Client: The target is a ribbon-helix-helix antitoxin protein from Eubacteriales: MVKDAYDMFFKNISMQFHDDSLVNALVEDAEELAKYGEKRVALENFLENVLANEVTISKEAVTLAEKAFSDAPNDYDIEIINELKKTDVT

The starting antibody Fv is: VH: EVQLVESGAEVVKPGASVKMSCKASGYTFTHFPMHWIKQTPGQGLEWIGAISPKSGYTSYTQKFKVKATLTSDKSSSTAYMQLSSLTSEDSAVYFCARYDKITRYGLAYWGQGTSVTVSS VL: DIVMTQSPASLTVSLGQRATISCRASKSYGKPLDRHLHWYQQRPGQPPKLLIYLISNLASGVPARFNGSGSGTDFTLNIHPVEEEDAATYYCQHNNIYPGTFGSGTKLEIK

Computed backbone of the complex, before any changes:
Amino acid sequence: MVKDAYDMFFKNISMQFHDDSLVNALVEDAEELAKYGEKRVALENFLENVLANEVTISKEAVTLAEKAFSDAPNDYDIEIINELKKTDVT
Amino acid sequence: EVQLVESGAEVVKPGASVKMSCKASGYTFTHFPMHWIKQTPGQGLEWIGAISPKSGYTSYTQKFKVKATLTSDKSSSTAYMQLSSLTSEDSAVYFCARYDKITRYGLAYWGQGTSVTVSS
Amino acid sequence: DIVMTQSPASLTVSLGQRATISCRASKSYGKPLDRHLHWYQQRPGQPPKLLIYLISNLASGVPARFNGSGSGTDFTLNIHPVEEEDAATYYCQHNNIYPGTFGSGTKLEIK
């Protein structure tokens, strides 16, 4: 997992959504998994719930998530990114 | 091994409240949300909601937003559900459940169920 | 939120035959999330048991006569050949951290 892109992704999310209770909860859940070395699962779970709850994240955030997965690409994570690219971004 | 142990059966009067518990063991309690499910006798499963033990965030199906309150206590690894203003429609079995990382949100672990009977 | 519709509500099947249970989601969230479709078996007096996860993967200890399939919004549970121990209620579910939704259930009886 590309660590700098992962960190920049969640920084971008926190700046955009600092007052959103759902997104803040999802970020805290991701931080918990990351403490135990599960950063890839943390990012996957976060993005899955962004999609499930129809949260619109910026194009910059989608690009950072794609970069974070780029060191070990798999079909599932590519599908997540492709789905995010279909939504309206801000 | 993961275990979810729920509190015992409750017989309560209409208009009262009840609070049931789900004690978790065999994993780090803050790693997974706890889900709560209602089953009416002989009928289907209804997803009530879930709580993140780390953040305390709760999400409910609209039907249960007023009826149910989910809380948790990290120090005892216990999740709670309170049901308020009980009516006969609240008589049911209530399950806590947790998904597994491998099952990708499939609820692999279930409590044994807490039976609530609302009667006069 | 997704609404999950199961059919039929009940089903009686002869021993050794095929049981087919359908589950339909009210919308698609796209390919990865559509896969978060699970099946549960519940025998009377027991908690539900995870039967199939992610459309088609058998949970531990589930015999190969159970088969899940589908994509998009349409999903199917097949049981072939049906055995007496399969008498139970079956539920589909679309689930994430938030939210989750069960189907209405299908009661299978063996004659």
């Amino acid at each position: 997992m590309v660590k700098d892109a992962y960190d920049m992704f969640f920084k971008n999310i926190s700046m955009q959504f600092h007052d959103d209770s759902l997104v803040n909860a999802l970020v805290e859940d991701a931080e918990e998994l990351a403490k135990y070395g599960e950063k890839r699962v943390a990012l996957e779970n976060f993005l899955e719930n962004v999609l499930a709850n129809e949260v619109t994240i910026s194009k910059e955030a989608v690009t950072l998530a794609e970069k974070a997965f780029s060191d070990a690409p798999n079909d599932y994570d590519i599908e997540i990114i492709n789905e995010l690219k279909k939504t309206d971004v801000t | 091994e993961v275990q979810l142990v729920e509190s015992g059966a409750e017989v309560v009067k209409p208009g009262a409240s009840v609070k049931m518990s789900c004690k978790a063991s065999g994993y780090t309690f803050t790693h997974f949300p706890m889900h709560w499910i209602k089953q009416t006798p002989g009928q289907g499963l209804e997803w009530i909601g879930a709580i993140s033990p780390k953040s305390g965030y709760t999400s409910y199906t609209q039907k249960f937003k007023v009826k149910a309150t989910l809380t948790s206590d990290k120090s005892s690894s216990t999740a709670y559900m309170q049901l308020s203003s009980l009516t006969s429609e609240d008589s049911a079995v209530y399950f806590c459940a947790r998904y597994d990382k491998i099952t990708r949100y499939g609820l692999a672990y279930w409590g044994q169920g807490t039976s609530v009977t609302v009667s006069s | 939120d997704i609404v999950m519709t199961q059919s039929p509500a009940s089903l009686t099947v002869s021993l050794g035959q095929r049981a087919t249970i359908s589950c339909r989601a009210s919308k698609s969230y796209g390919k990865p999330l559509d896969r978060h479709l699970h099946w549960y078996q519940q025998r009377p007096g027991q908690p539900p048991k995870l039967l199939i996860y992610l459309i088609s993967n058998l949970a531990s200890g589930v015999p190969a006569r159970f088969n899940g399939s589908g994509s998009g919004t349409d999903f199917t549970l097949n049981i072939h050949p049906v055995e007496e121990e399969d008498a139970a209620t079956y539920y589909c579910q679309h689930n994430n951290i938030y939210p989750g939704t069960f189907g209405s259930g299908t009661k299978l009886e063996i004659k």

Where do they meet?

Consultant: On an acidic, helical face of the target, including Glu28, Asp29, Glu32, Glu44, Glu48 and Glu79, with nonpolar patches around Leu22, Ala25, Leu26 and Leu51, Ala52. Antibody residues are marked VH or VL and numbered sequentially along each chain; unmarked residues are the target's. Every structure and outcome comes from a computer model's assessment of the interface, with nothing measured.

Client: What happens with VL Lys31 to Trp, Pro32 to Ile and Tyr98 to Asp?

Consultant: Predicted affinity falls sharply, and no reliable pose emerges. Originally, VL Lys31 pairs with Glu79, VL Pro32 rests against Tyr76 and Ile80, and VL Tyr98 covers Leu22 and Leu26. Removing a positive charge and adding a negative one probably suits this acidic face poorly.

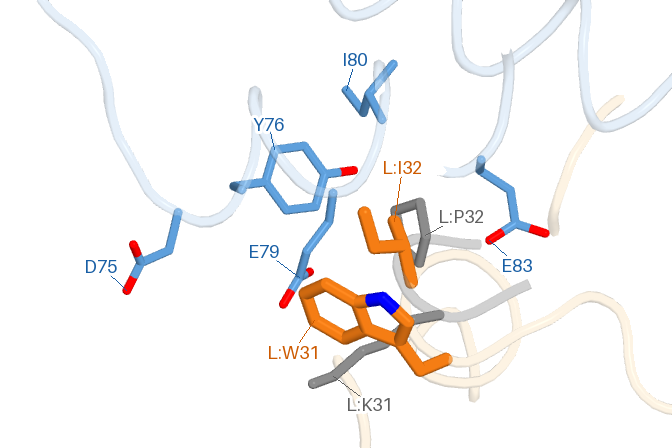
VL Pro32 to Ile and Lys31 to Trp, overlaid on the earlier pose near Tyr76, Glu79 and Ile80, with old side chains gray, new ones orange and target residues blue. Throughout, dashed lines are the polar contacts of just the one model drawn; the discussion ignores those that don't recur across predictions.

Client: And VL Ile97 to Tyr?

Consultant: It ranks worse, with its placement uncertain. The isoleucine, in CDR-L3, lies against Asn49 and hydrogen-bonds to it through the backbone. A ring may be too bulky there.

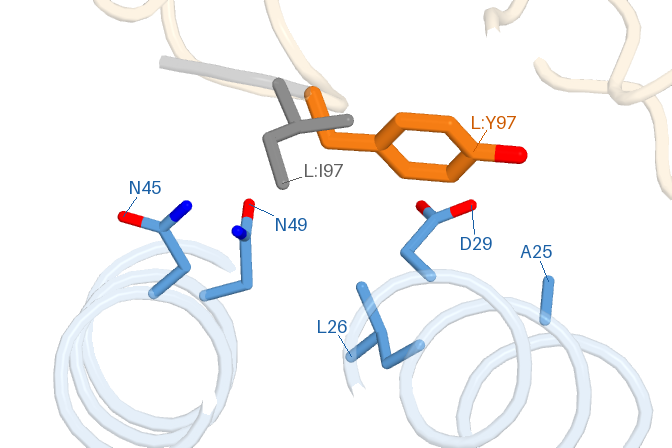
VL Ile97 to Tyr near Leu26, Asp29 and Asn49.

Client: What about VH Asp100 to Thr?

Consultant: The design ranks far worse and has no dependable pose. This aspartate makes no steady target contact, so contacts offer no explanation; it may support the shape of CDR-H3.

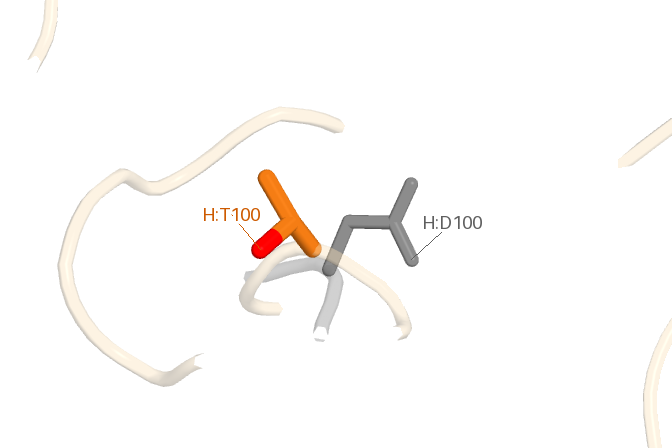
VH Asp100 to Thr, overlaid on the earlier pose, with no target residue close enough to draw.

Client: VH Lys101 to His, with VL Ile97 to Leu and Pro99 to Leu?

Consultant: Predicted affinity rises, making this the working design. The pose shifts, and VH 101 trades a Glu38 salt bridge for packing on Tyr36. VL Leu97 keeps the backbone bond to Asn49 and reaches Leu26 and Asp29. VL Leu99 settles on Ala52, whereas the proline only grazed Asn53. Better nonpolar packing may be responsible, though no single mutation can be credited.

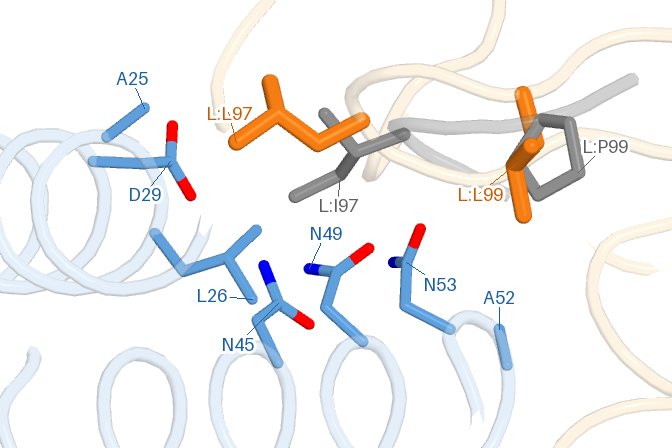
VL Ile97 to Leu and Pro99 to Leu near Leu26, Asn49 and Ala52.

Client: From there, VH Arg104 to Pro and VL Tyr98 to Leu?

Consultant: That is predicted to bind more weakly. The arginine's salt bridge to Glu44 and hydrogen bond to Asn45 give way to proline packing on Leu33. At VL 98, tyrosine lies against Ala25, while leucine only brushes that helix. Either loss could matter.

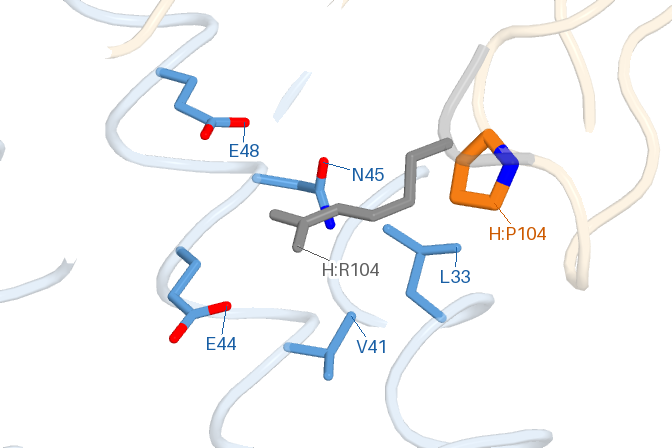
VH Arg104 to Pro near Leu33, Glu44 and Asn45.

Client: VH Tyr57 to Ala, plus VL Lys31 to Thr and His36 to Lys?

Consultant: Predicted affinity drops steeply, leaving no trustworthy pose. The mutations remove the ring covering Ser21, Leu22 and Ala25, the lysine paired with Glu79, and the histidine bonded to Glu48. Their separate costs are unknown.

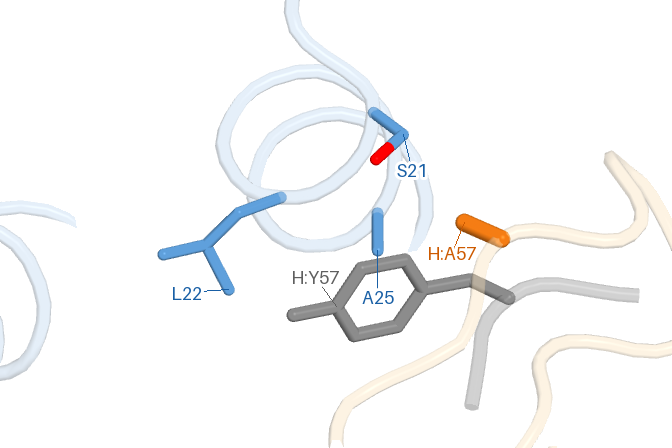
VH Tyr57 to Ala near Ser21, Leu22 and Ala25.

Client: How does VL Leu99 to Phe fare?

Consultant: It ranks worse. Leucine packs against Ala52, but phenylalanine finds no steady contact, suggesting that a rigid ring fits this spot poorly.

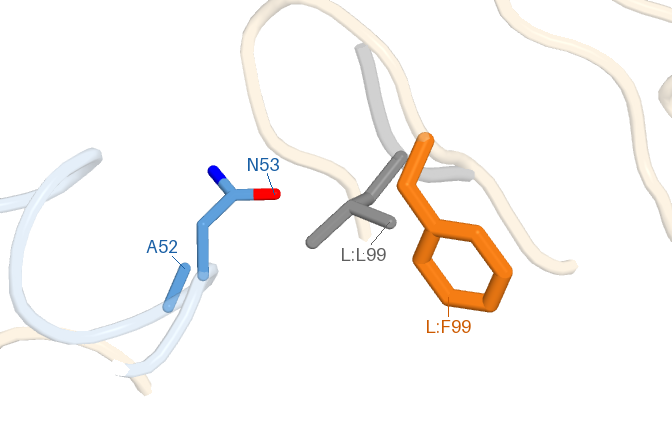
VL Leu99 to Phe near Ala52 and Asn53.

Client: VH Ser55 to Val and Tyr57 to Met?

Consultant: The pair is predicted to bind much more weakly. Valine packs on Ala25, where serine only skimmed Glu28, and methionine covers the same residues as tyrosine. VH Ser52 loses its bond to Glu28, but VH Lys54 gains a salt bridge there, so the contacts hardly explain so large a fall.

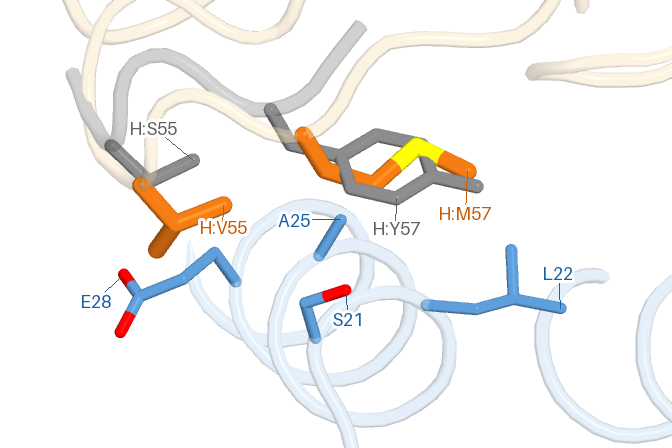
VH Tyr57 to Met and Ser55 to Val near Leu22, Ala25 and Glu28.

Client: VH His101 to Trp and Arg104 to Leu, with VL Lys31 to Tyr?

Consultant: This ranks far worse, and the model cannot place it with confidence. The positive partners of Glu44 and Glu79 are gone, and a larger ring replaces the histidine against Tyr36. Lost charge pairing is a plausible cause.

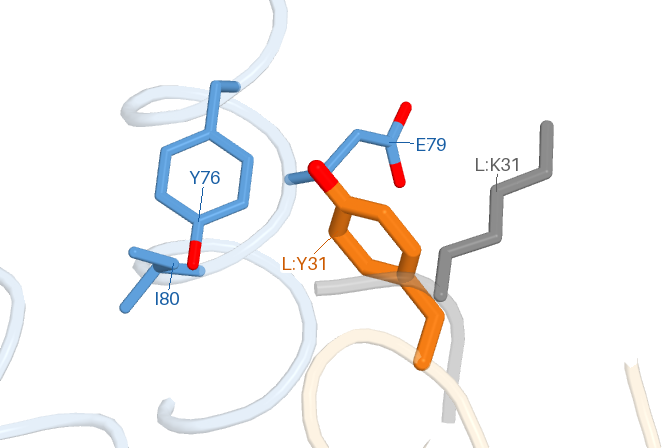
VL Lys31 to Tyr near Tyr76, Glu79 and Ile80.

Client: VH Ser52 to Lys and Ser55 to Gly, with VL Leu99 to Phe?

Consultant: Predicted affinity falls. The lysine swaps serine's Glu28 hydrogen bond for an Asp29 salt bridge, while VH Tyr99 and VH Tyr105 lose their bonds to Asp29, perhaps displaced. Neither glycine nor phenylalanine holds a contact, and the phenylalanine is already unfavorable alone.

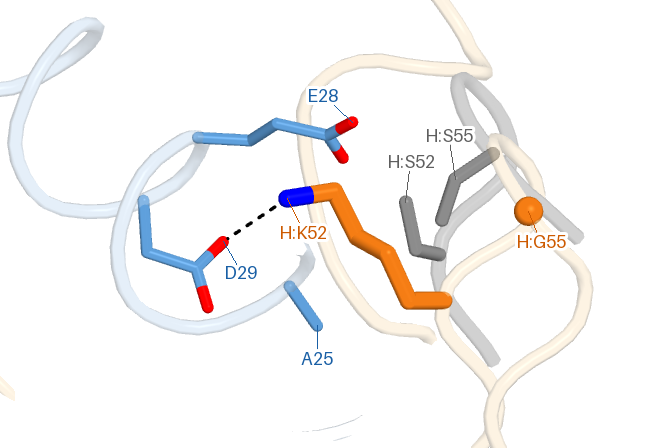
VH Ser52 to Lys and Ser55 to Gly near Ala25, Glu28 and Asp29.

Client: VH His101 to Phe and VL Leu97 to Ile?

Consultant: The design ranks worse. Phenylalanine still meets Tyr36, but isoleucine loses the Leu26 packing and the backbone bond to Asn49. VH Tyr99 and VH Tyr105 also let go of Asp29. Leucine's shape may fit better, though the VH mutation could contribute.

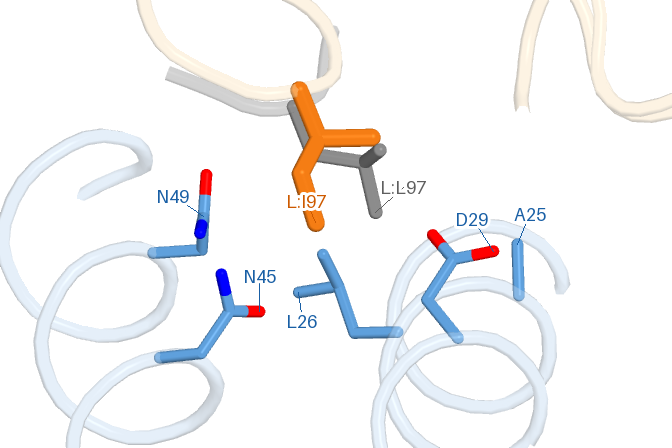
VL Leu97 to Ile near Leu26, Asp29 and Asn49.

Client: VH Tyr57 to Phe?

Consultant: Predicted affinity is about unchanged. Both rings cover Ser21, Leu22 and Ala25, so the hydroxyl appears dispensable. The working design keeps tyrosine.

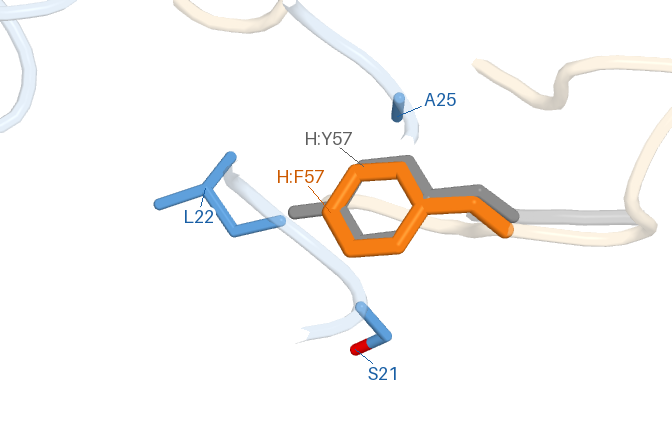
VH Tyr57 to Phe near Ser21, Leu22 and Ala25.

Client: VH Tyr105 to Phe and VL Pro32 to Tyr?

Consultant: Together they rank far worse. Losing this hydroxyl removes hydrogen bonds to Asp29 and Asn49. The new VL tyrosine adds contacts with Leu51 and Tyr76, but replacing a rigid proline may unsettle CDR-L1. Either mutation could be responsible.

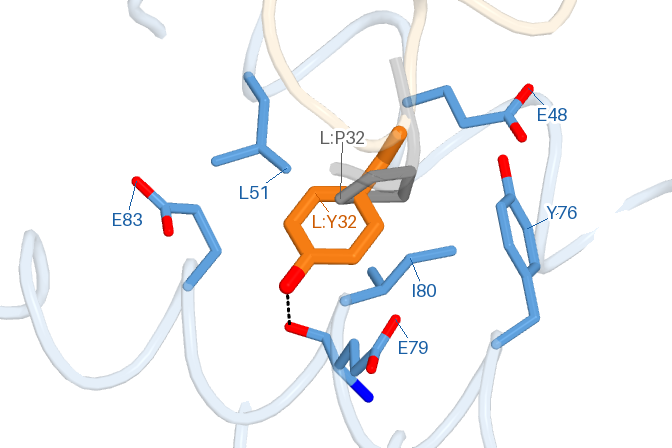
VL Pro32 to Tyr near Leu51, Tyr76, Ile80 and Glu83.

Client: VH His31 to Ser?

Consultant: It is predicted to bind more tightly and becomes the working design. Both versions of this CDR-H1 residue touch and hydrogen-bond to Glu32, so the contacts leave the gain unexplained.

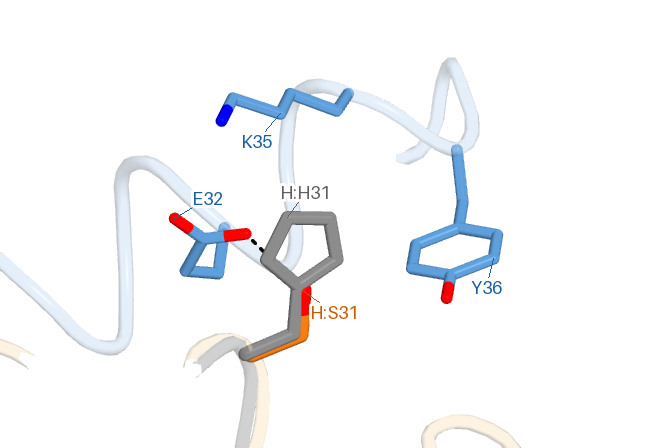
VH His31 to Ser near Glu32, Lys35 and Tyr36.

Client: VH Lys54 to Arg, with VL Arg35 to Pro and Leu99 to Met?

Consultant: The ranking holds about level, and the working design stays. VH Arg54 adds salt bridges to Glu31 and Glu32, while VL Pro35 gives up the one to Glu79 and packs on Glu48. Methionine, like leucine, covers Ala52. Gains and losses may cancel.

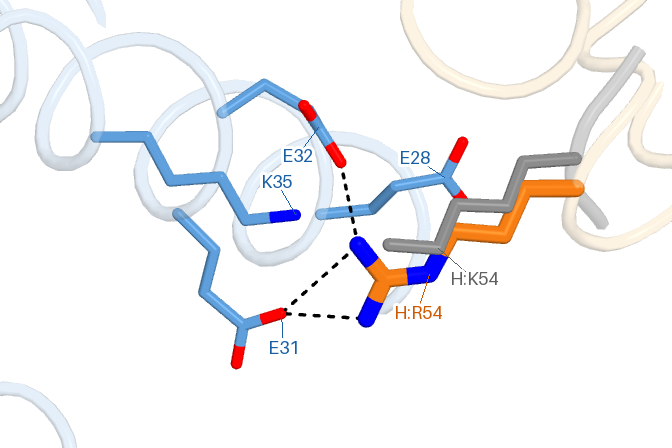
VH Lys54 to Arg near Glu28, Glu31 and Glu32.

Client: VH Met34 to Ile and VL Asn96 to Met?

Consultant: Predicted affinity rises, and both mutations join the working design. VL Met96 extends asparagine's Ala52 contact to Glu48 and Asn49, as a longer, flexible chain can. VH 34 has no steady target contact either way, though an indirect effect remains possible.

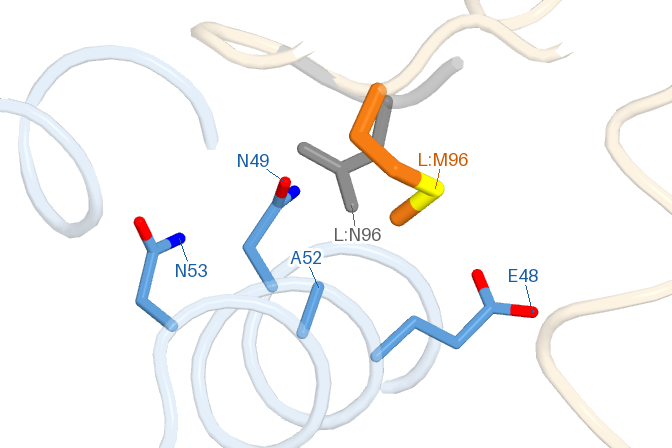
VL Asn96 to Met near Glu48, Asn49 and Ala52.

Client: Which design is best overall?

Consultant: That one, which ranks far better than the start and has a confidently modelled interface. It carries VH Ser31, Ile34 and His101, with VL Met96, Leu97 and Leu99: VH: EVQLVESGAEVVKPGASVKMSCKASGYTFTSFPIHWIKQTPGQGLEWIGAISPKSGYTSYTQKFKVKATLTSDKSSSTAYMQLSSLTSEDSAVYFCARYDHITRYGLAYWGQGTSVTVSS VL: DIVMTQSPASLTVSLGQRATISCRASKSYGKPLDRHLHWYQQRPGQPPKLLIYLISNLASGVPARFNGSGSGTDFTLNIHPVEEEDAATYYCQHNMLYLGTFGSGTKLEIK

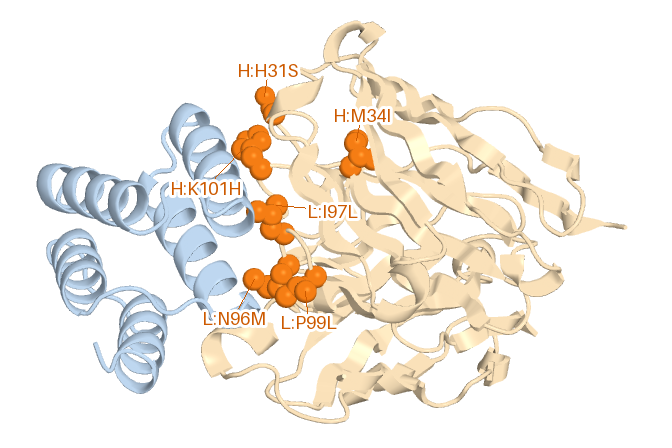
The final complex, with the target pale blue, the antibody pale orange and side chains that differ from the start as orange spheres.

Client: What does this target want from a binder?

Consultant: The predictions favor positive charges and hydrogen-bond donors facing its acids. In the best design, VH Arg104 and VL Arg35 pair with Glu44 and Glu48, VL His36 bonds to Glu48, and VL Lys31 lies against Glu79. VH Tyr99 and Tyr105 bond to Asp29, and small VH Ser31 meets Glu32.

For packing, they favor flexible nonpolar chains at VL 96, 97 and 99, against Leu26, Asn49 and Ala52. Tyr or Phe suits VH 57 over Leu22 and Ala25, with VH His101 against Tyr36.

They disfavor Tyr at VL 97, Phe at VL 99 and Thr in place of VH Asp100, each tested alone. Designs replacing VH Arg104, VH Tyr105, VL Lys31, VL Pro32 or VL Tyr98 also rank worse, though always alongside other mutations, so the case for keeping each is less certain.